The target was large ribosomal subunit protein uL29 from Caldisphaera.

Target sequence: MRHRKKRWKKVGKYKVKTAELRKMQREELEKTLKDTLSELSVLRHKSFTGSLDNPARIRQLRKNVARILTILNESKSR

Starting minibinder sequence: HKSLEEYIADTKAILEKAMPKWPKETVDRFAQLAGKAVHIKMEKKEEEAAKGEGEHVSVADTIIETISILADQELPDRRPEIMKGVYEELAKQ

The two are predicted to dock like this:
Amino acid sequence: MRHRKKRWKKVGKYKVKTAELRKMQREELEKTLKDTLSELSVLRHKSFTGSLDNPARIRQLRKNVARILTILNESKSR
Amino acid sequence: HKSLEEYIADTKAILEKAMPKWPKETVDRFAQLAGKAVHIKMEKKEEEAAKGEGEHVSVADTIIETISILADQELPDRRPEIMKGVYEELAKQ
């Protein structure tokens, strides 16, 4: 998956780094989490119906969810 | 409109029944993170409903996805066993 083109360069593979996630506002992180979980639900449904898409993308999205949850949990405990 | 603590407690109850031999620390960690994910999705659903946009959000599906992700990250060799237990427990309810 490609992020929207702002100042990001298309050099090989794209991935969301933890440092970029930490810069995001809490509301943006929560929206990103919701959107990512929704996309995983769609991809899982496609896999179940035999329309297998891209297992590497599913793995990447799952890792992103884990990172977002960790960051959100860290920022609330004060 | 459940609180974060209520979602965590609900998830913890499911995990204790699905994985009765897990250490309490593992159950608590999984429940806290999965309950947080559910709470966030339900909070955003309420905001969207107030705007008249409305979306279907399944608490059970969110629990399943989040536990699957955590199991893959921390206990990948046991993910199928964990997910079978979680699915079976949710089906009883």

Nothing was measured at the bench: all structures and changes in binding are computed predictions.

## Mutant 1: S68Q/Y87Q

Binder S68, on helix 3, hydrogen-bonded to target R62, while binder Y87, on helix 4, had no consistent partner. The takeaway for S68Q/Y87Q was that predicted binding held steady, so the starting design remained the running best.

Q68 only grazed target R62, and Q87 found no lasting contact. The serine's hydrogen bonds apparently contributed little.

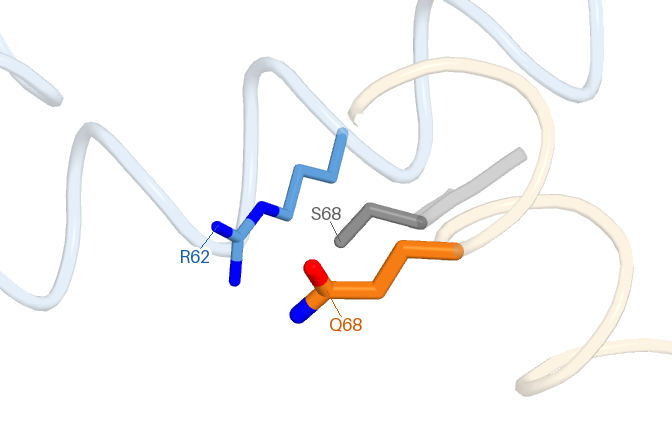
S68Q beside target R62, with the old side chain gray, the new one orange and target residues blue. Only one of the repeated predictions is pictured each time, with dashes for its possible hydrogen bonds; the text follows the consensus of the predictions, so the two can differ.

## Mutant 2: I40K/E65Q/I69E

Binder I40, on helix 2, rested against target E30 and L33. On helix 3, E65 formed a salt bridge with target R44, and I69 covered target R62, V65 and A66. For I40K/E65Q/I69E, predicted binding deteriorated sharply relative to the running best.

No reliable arrangement of the complex emerged. Burying a charge costs it favorable interactions with water, so replacing the isoleucines with charged residues was a plausible cause.

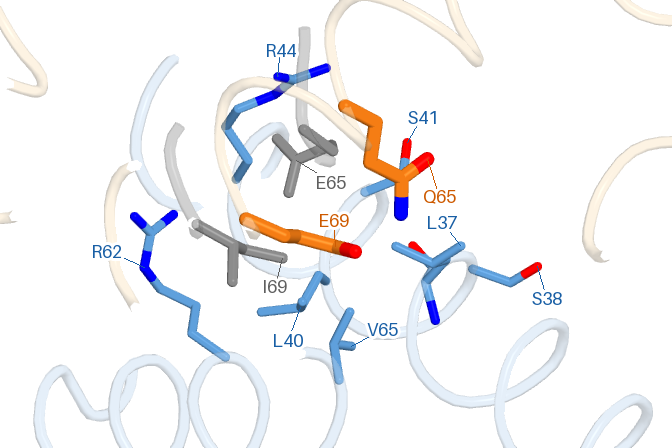
I69E and E65Q overlaid on the earlier pose, near target R44, R62 and V65.

## Mutant 3: K36L/S68D

Binder K36, on helix 2, held its positive charge near the likewise positive target R26, and S68 hydrogen-bonded to target R62. With K36L/S68D present, the binder's hold was predicted to tighten greatly, and this mutant became the running best.

L36 nestled against target L69, L72 and N73. D68 kept the backbone hydrogen bond to target R62 and added a salt bridge, although binder I69 lost touch with target A66. Trading repulsion for nonpolar packing and giving the arginine an opposite charge could both have helped, but their shares could not be separated.

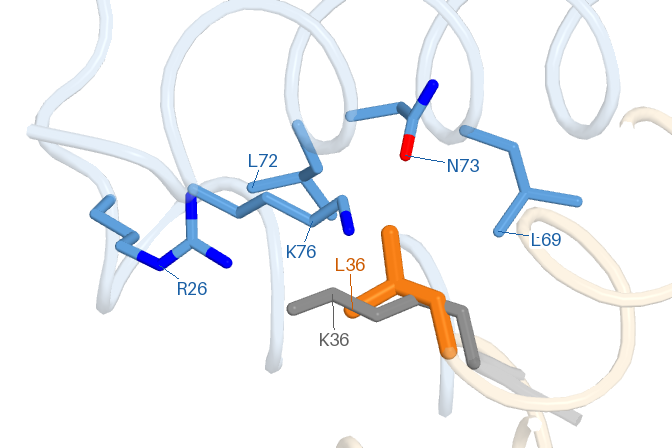
K36L among target R26, L69, L72 and N73.

## Mutant 4: L33G/E43A/I69Y

On binder helix 2, L33 lay against target L69 and N73, and E43 sat near the like charge of target E30. Binder I69 touched target R62 and V65. Compared with the running best, L33G/E43A/I69Y produced much looser predicted binding.

The binder could not be placed with confidence. Glycine removes packing surface and tends to destabilize helices, while tyrosine may have been too bulky. Either could have outweighed any relief from removing the glutamate.

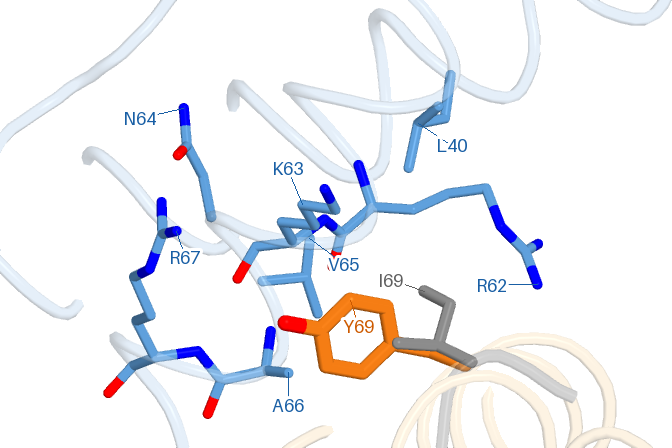
I69Y overlaid on the earlier pose, near target R62, V65 and A66.

## Mutant 5: L36V/Q73F

Binder L36 contacted target L69, L72 and N73, whereas Q73, on helix 3, only brushed target K63 and A66. Relative to the running best, L36V/Q73F weakened the modelled association.

V36 reached only target L69. F73 settled against target K63, A66 and R67, and binder L70 met target A66, but binder E48 lost its salt bridge to target K34. The added packing seemingly did not make up for that loss and valine's shorter reach.

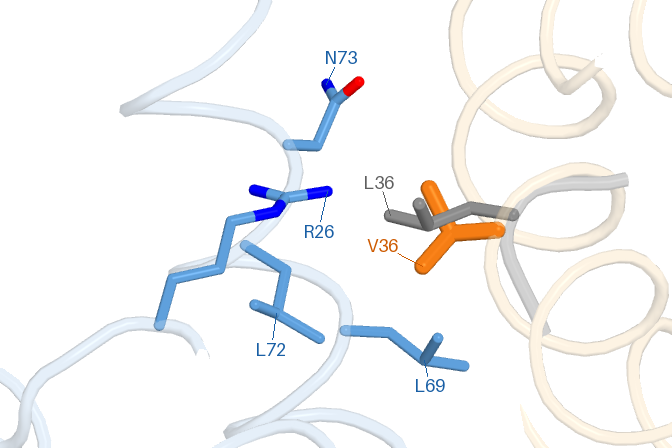
L36V with target R26, L69, L72 and N73.

## Mutant 6: E43D/E65D

Binder E43 lay near the negative target E30, and E65 paired with target R44. After E43D/E65D, the binder was expected to bind about as before, and the running best was kept.

D65 preserved the salt bridge, and D43 formed one with target K34. However, binder E48 lost its own bridge to that lysine, and binder K44 came away from target E30 and K34. Gains and losses may simply have cancelled, a reason to check the neighbors whenever a new salt bridge appears.

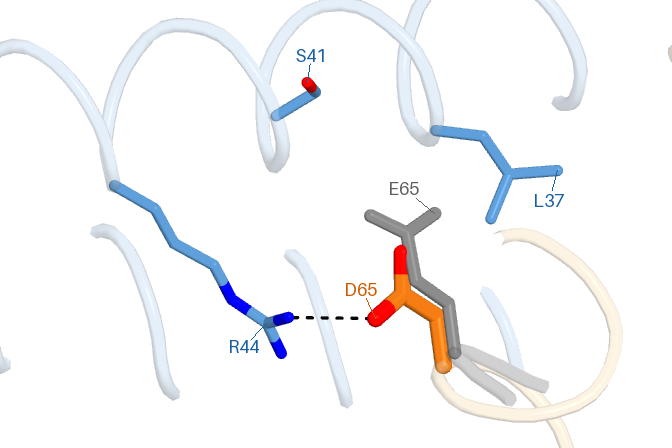
E65D with target L37, S41 and R44.

## Mutant 7: K44R/E48Y/I69T

On binder helix 2, K44 lay along target E30, K31 and K34, and E48 paired with that same K34. Binder I69 rested on target R62 and V65. The takeaway for K44R/E48Y/I69T was that predicted binding fell below the running best.

R44 bridged to target E30, Y48 hydrogen-bonded to target K31, and T69 touched target R62, V65 and A66. Meanwhile, target R62 lost its backbone hydrogen bond with binder D68 and its salt bridge with binder D72. Those losses, with a polar threonine on a largely nonpolar patch, perhaps outweighed the new contacts.

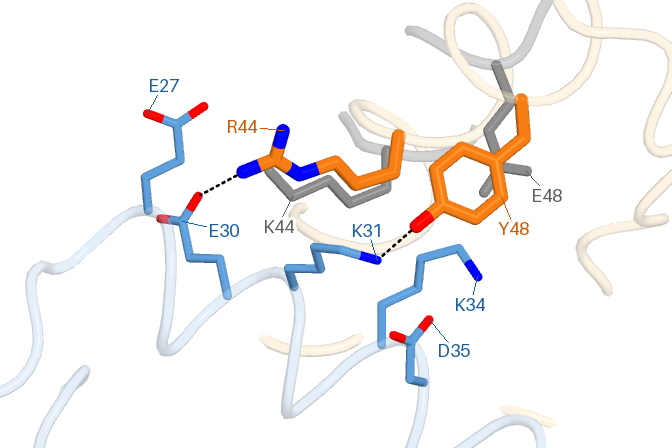
K44R and E48Y near target E30, K31 and K34.

## Mutant 8: I8W/I40H/E65M

Binder I8, on helix 1, scarcely reached target K76. I40 leaned on target E30 and L33, and E65 paired with target R44. For I8W/I40H/E65M, computed binding deteriorated severely against the running best.

With no dependable structure, contacts could not explain the result. Histidine is more polar than isoleucine and differently shaped, which made I40H a suspect, though the bulky tryptophan or the lost charge might also have mattered.

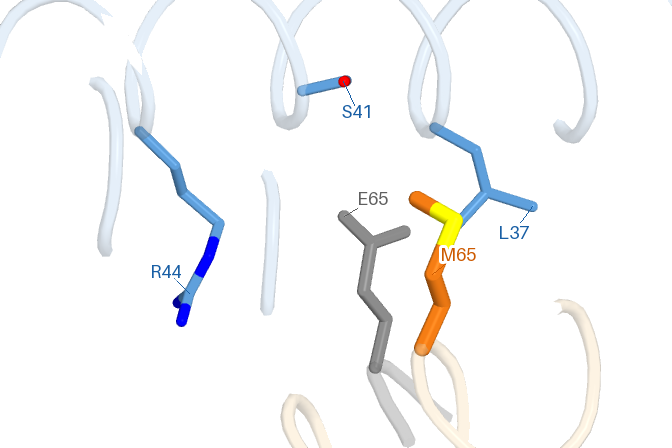
E65M with target L37, S41 and R44.

## Mutant 9: L33S/I40H/I69E

Binder L33 touched target L69 and N73, I40 touched target E30 and L33, and I69 touched target R62 and V65. With L33S/I40H/I69E present, the predicted hold was far looser than that of the running best.

The binding geometry was left uncertain. Each substitution made a hydrophobic contact residue polar or charged, probably removing much of the benefit of shielding these surfaces from water.

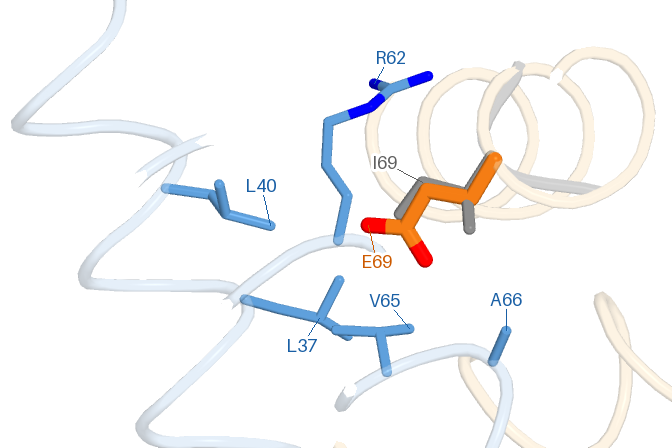
I69E overlaid on the earlier pose, near target R62, V65 and A66.

## Mutant 10: L36K/I40K/D68S

Binder L36 sat against target L69, L72 and N73, I40 met target E30 and L33, and D68 paired with target R62. Compared with the running best, L36K/I40K/D68S produced far looser computed binding.

No convincing placement was found. The mutant undid both substitutions of mutant 3, which probably explained part of the drop, and the lysine at binder position 40 may have disturbed packing further.

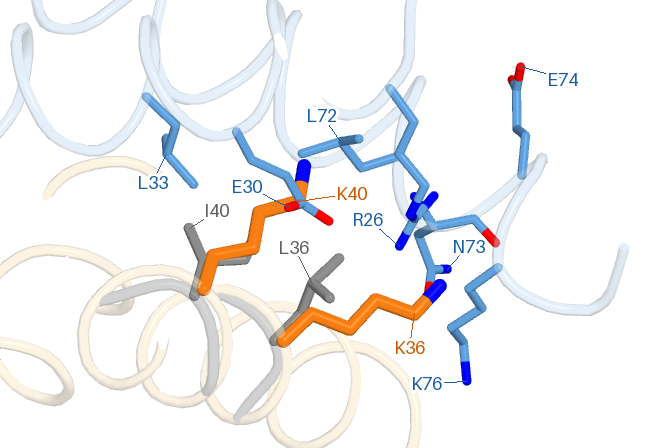
L36K and I40K overlaid on the earlier pose, near target R26, E30, L33 and L72.

## Mutant 11: L36K/A37T/E48K

Binder L36 and its helix 2 neighbor A37 both touched target L69, while E48 formed a salt bridge with target K34. Relative to the running best, L36K/A37T/E48K greatly weakened the predicted association.

The complex was too uncertain for contacts to be read. In the earlier geometry, the new lysines would have faced target R26 and K34, suggesting repulsion at both sites. Threonine may also have crowded the alanine's space.

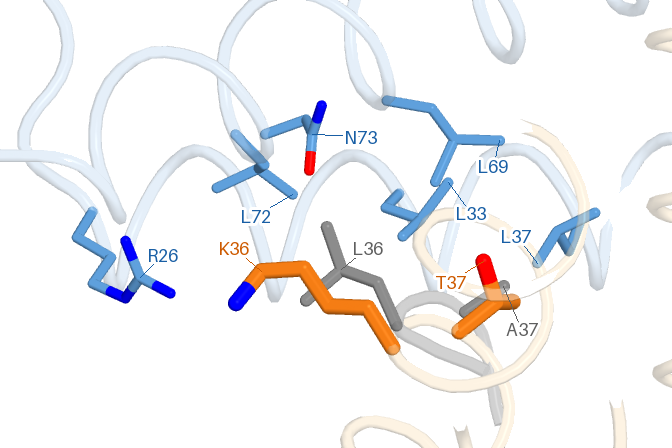
L36K and A37T near target R26, L33, L69 and L72.

## Mutant 12: A37L/I40R/I69F

Binder A37 abutted target L69, I40 lay on target E30 and L33, and I69 met target R62 and V65. After A37L/I40R/I69F, the binder was expected to bind much more loosely than the running best.

It took up no well-defined position. All three side chains grew, so crowding was a reasonable explanation, along with arginine's charge. Even a hydrophobic replacement has to fit the available space.

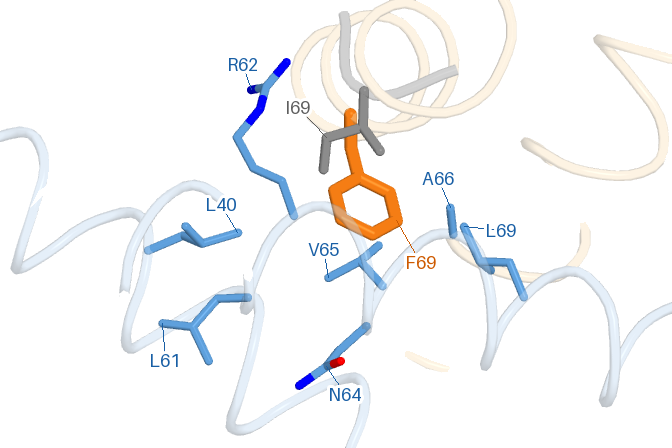
I69F overlaid on the earlier pose, near target L40, R62, V65 and A66.

## Mutant 13: L33E/E48K

Binder L33 pressed against target L69 and N73, and E48 paired with target K34. The takeaway for L33E/E48K was a steep predicted decline from the running best.

No trustworthy complex resulted. Glutamate would have put a charge against a target leucine, and lysine would have turned an attraction into a repulsion. Either might have been responsible.

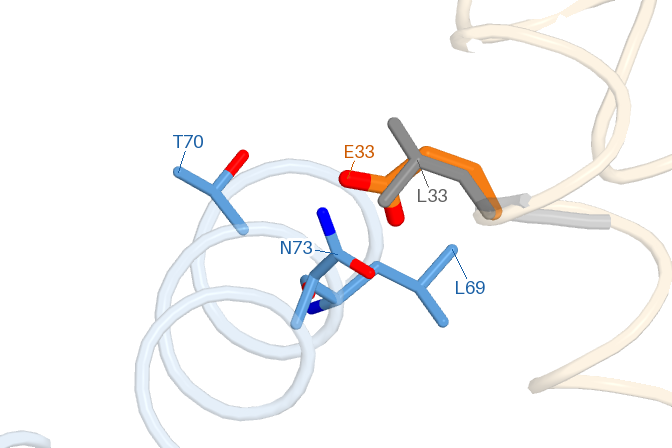
L33E overlaid on the earlier pose, near target L69, T70 and N73.

## Mutant 14: H1S/K45Q/E65I

Binder H1, at the chain's start, and K45, on helix 2, had no stable target contacts, while E65 formed its salt bridge with target R44. For H1S/K45Q/E65I, predicted binding improved, and this mutant became the running best.

I65 lay against target L40 and S41, Q45 met target K34, and S1 stayed free. Target R44 found new partners in a salt bridge with binder D61 and a hydrogen bond with binder Y87. Binder Q32 also hydrogen-bonded to target N73. The interface plausibly benefited from gaining nonpolar packing while keeping the arginine paired, although no substitution was tested alone.

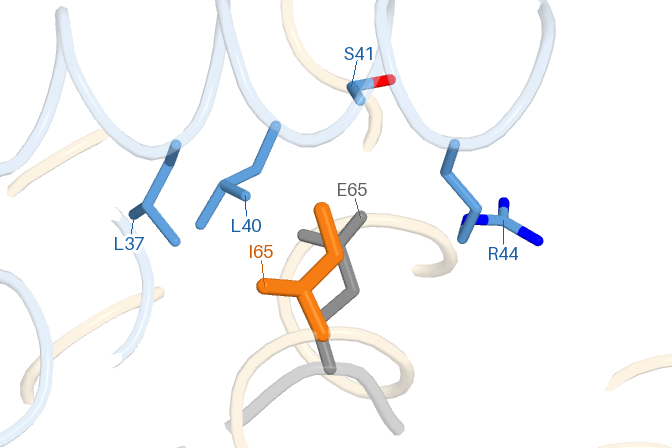
E65I with target L37, L40, S41 and R44.

## Mutant 15: K21D/K41V/K92A

Binder K41, on helix 2, only skimmed target K34 and L37. Binder K21, in a loop, and K92, on helix 4, had no regular partners. With K21D/K41V/K92A present, the modelled hold tightened, and all three were carried into the new running best.

V41 fitted against target K34 and L37, while D21 and A92 stayed out of contact. Valine probably suited the leucine and the lysine's hydrocarbon stem. The binder also became more negative, which could have helped against this lysine- and arginine-rich target.

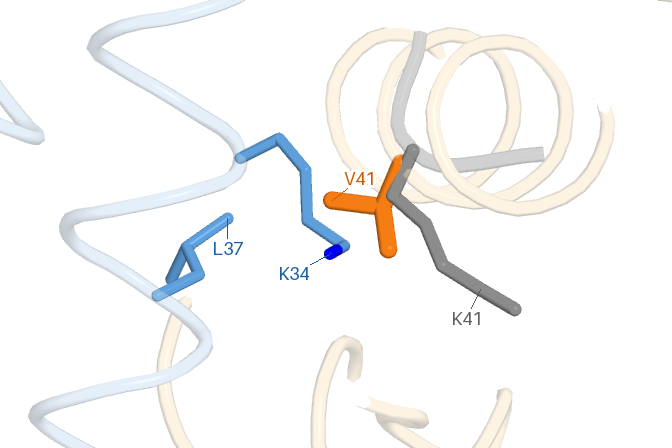
K41V with target K34 and L37.

## Mutant 16: L36K/D61P/Q73V

Binder L36 engaged target L69, L72 and N73. On helix 3, D61 hydrogen-bonded to target S41 and bridged to target R44, while Q73 grazed target A66. Compared with the running best, L36K/D61P/Q73V produced much looser predicted binding.

The binder shifted on the target, and none of the new residues held a contact. Binder L33 and A37 also left target L69. Lysine likely disrupted the nonpolar patch, while proline removed the aspartate's polar links and may have distorted the helix.

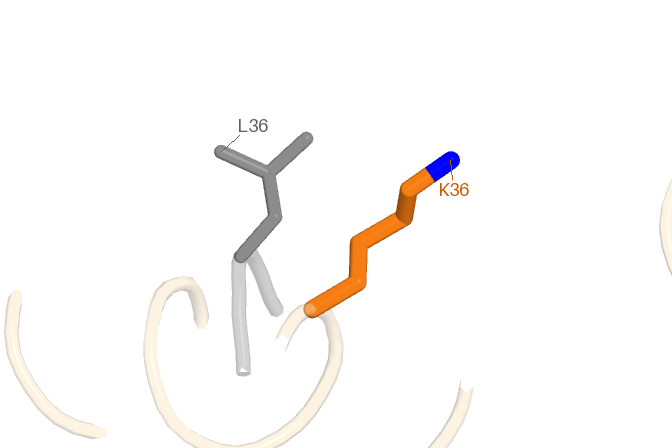
L36K, with the old binder overlaid on the new pose and no target residue near enough to draw.

## Mutant 17: V41W/E55Y/T66V

Binder V41 rested on target K34 and L37, and loop residue E55 made a backbone hydrogen bond to target K34. Binder T66, on helix 3, lightly touched target L37 and L69. Relative to the running best, V41W/E55Y/T66V weakened the predicted association.

W41 contacted target L37 and S38 but not K34. Y55 lost the hydrogen bond, binder V57 left target S38, and V66 remained marginal. The two large aromatic rings may have displaced the neighboring loop.

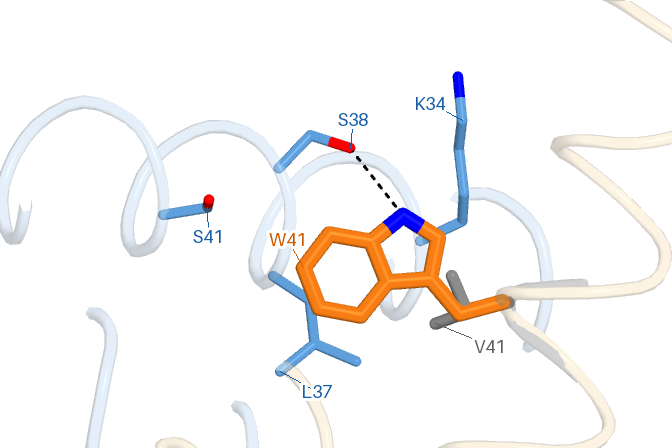
V41W with target K34, L37, S38 and S41.

## The overall best design

Mutant 15 was the overall best, carrying H1S/K21D/K36L/K41V/K45Q/E65I/S68D/K92A. It was predicted to bind far better than the start, with a confidently modelled interface.

Final sequence: SKSLEEYIADTKAILEKAMPDWPKETVDRFAQLAGLAVHIVMEKQEEEAAKGEGEHVSVADTIIITIDILADQELPDRRPEIMKGVYEELAAQ

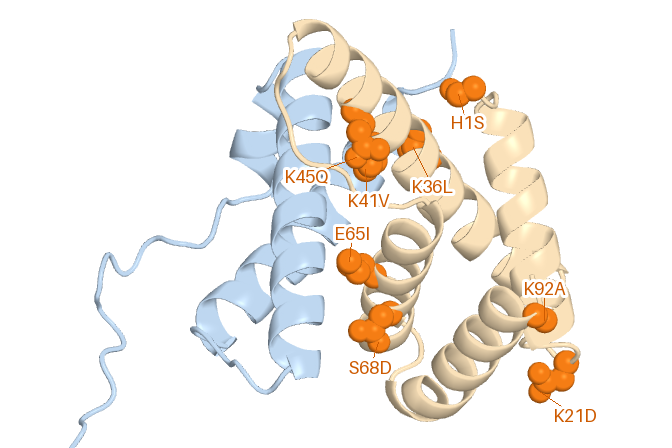
The whole final complex, with the target pale blue, the binder pale orange and side chains that differ from the start as orange spheres.

## What this target wants from a binder

The predictions favored an aliphatic core on binder helices 2 and 3. Binder L33, L36 and the small A37 gathered around target L69, while I40 met target L33, V41 met target L37, I65 met target L37 and L40, and I69 met target V65.

Around that core, they favored acidic side chains facing the target's positive charges: binder E48 at target K31 and K34, D61 at target R44, and D68 and D72 at target R62. Binder position 65 could give up its charge when other residues paired with target R44.

The predictions disfavored charged or polar residues at binder positions 33, 36, 40 and 69, added bulk at 37, 41 and 69, a shorter side chain at 36, lysine at 48, and glycine or proline in the contact helices. Because every mutant combined substitutions, these preferences were inferences, firmest where the same pattern recurred.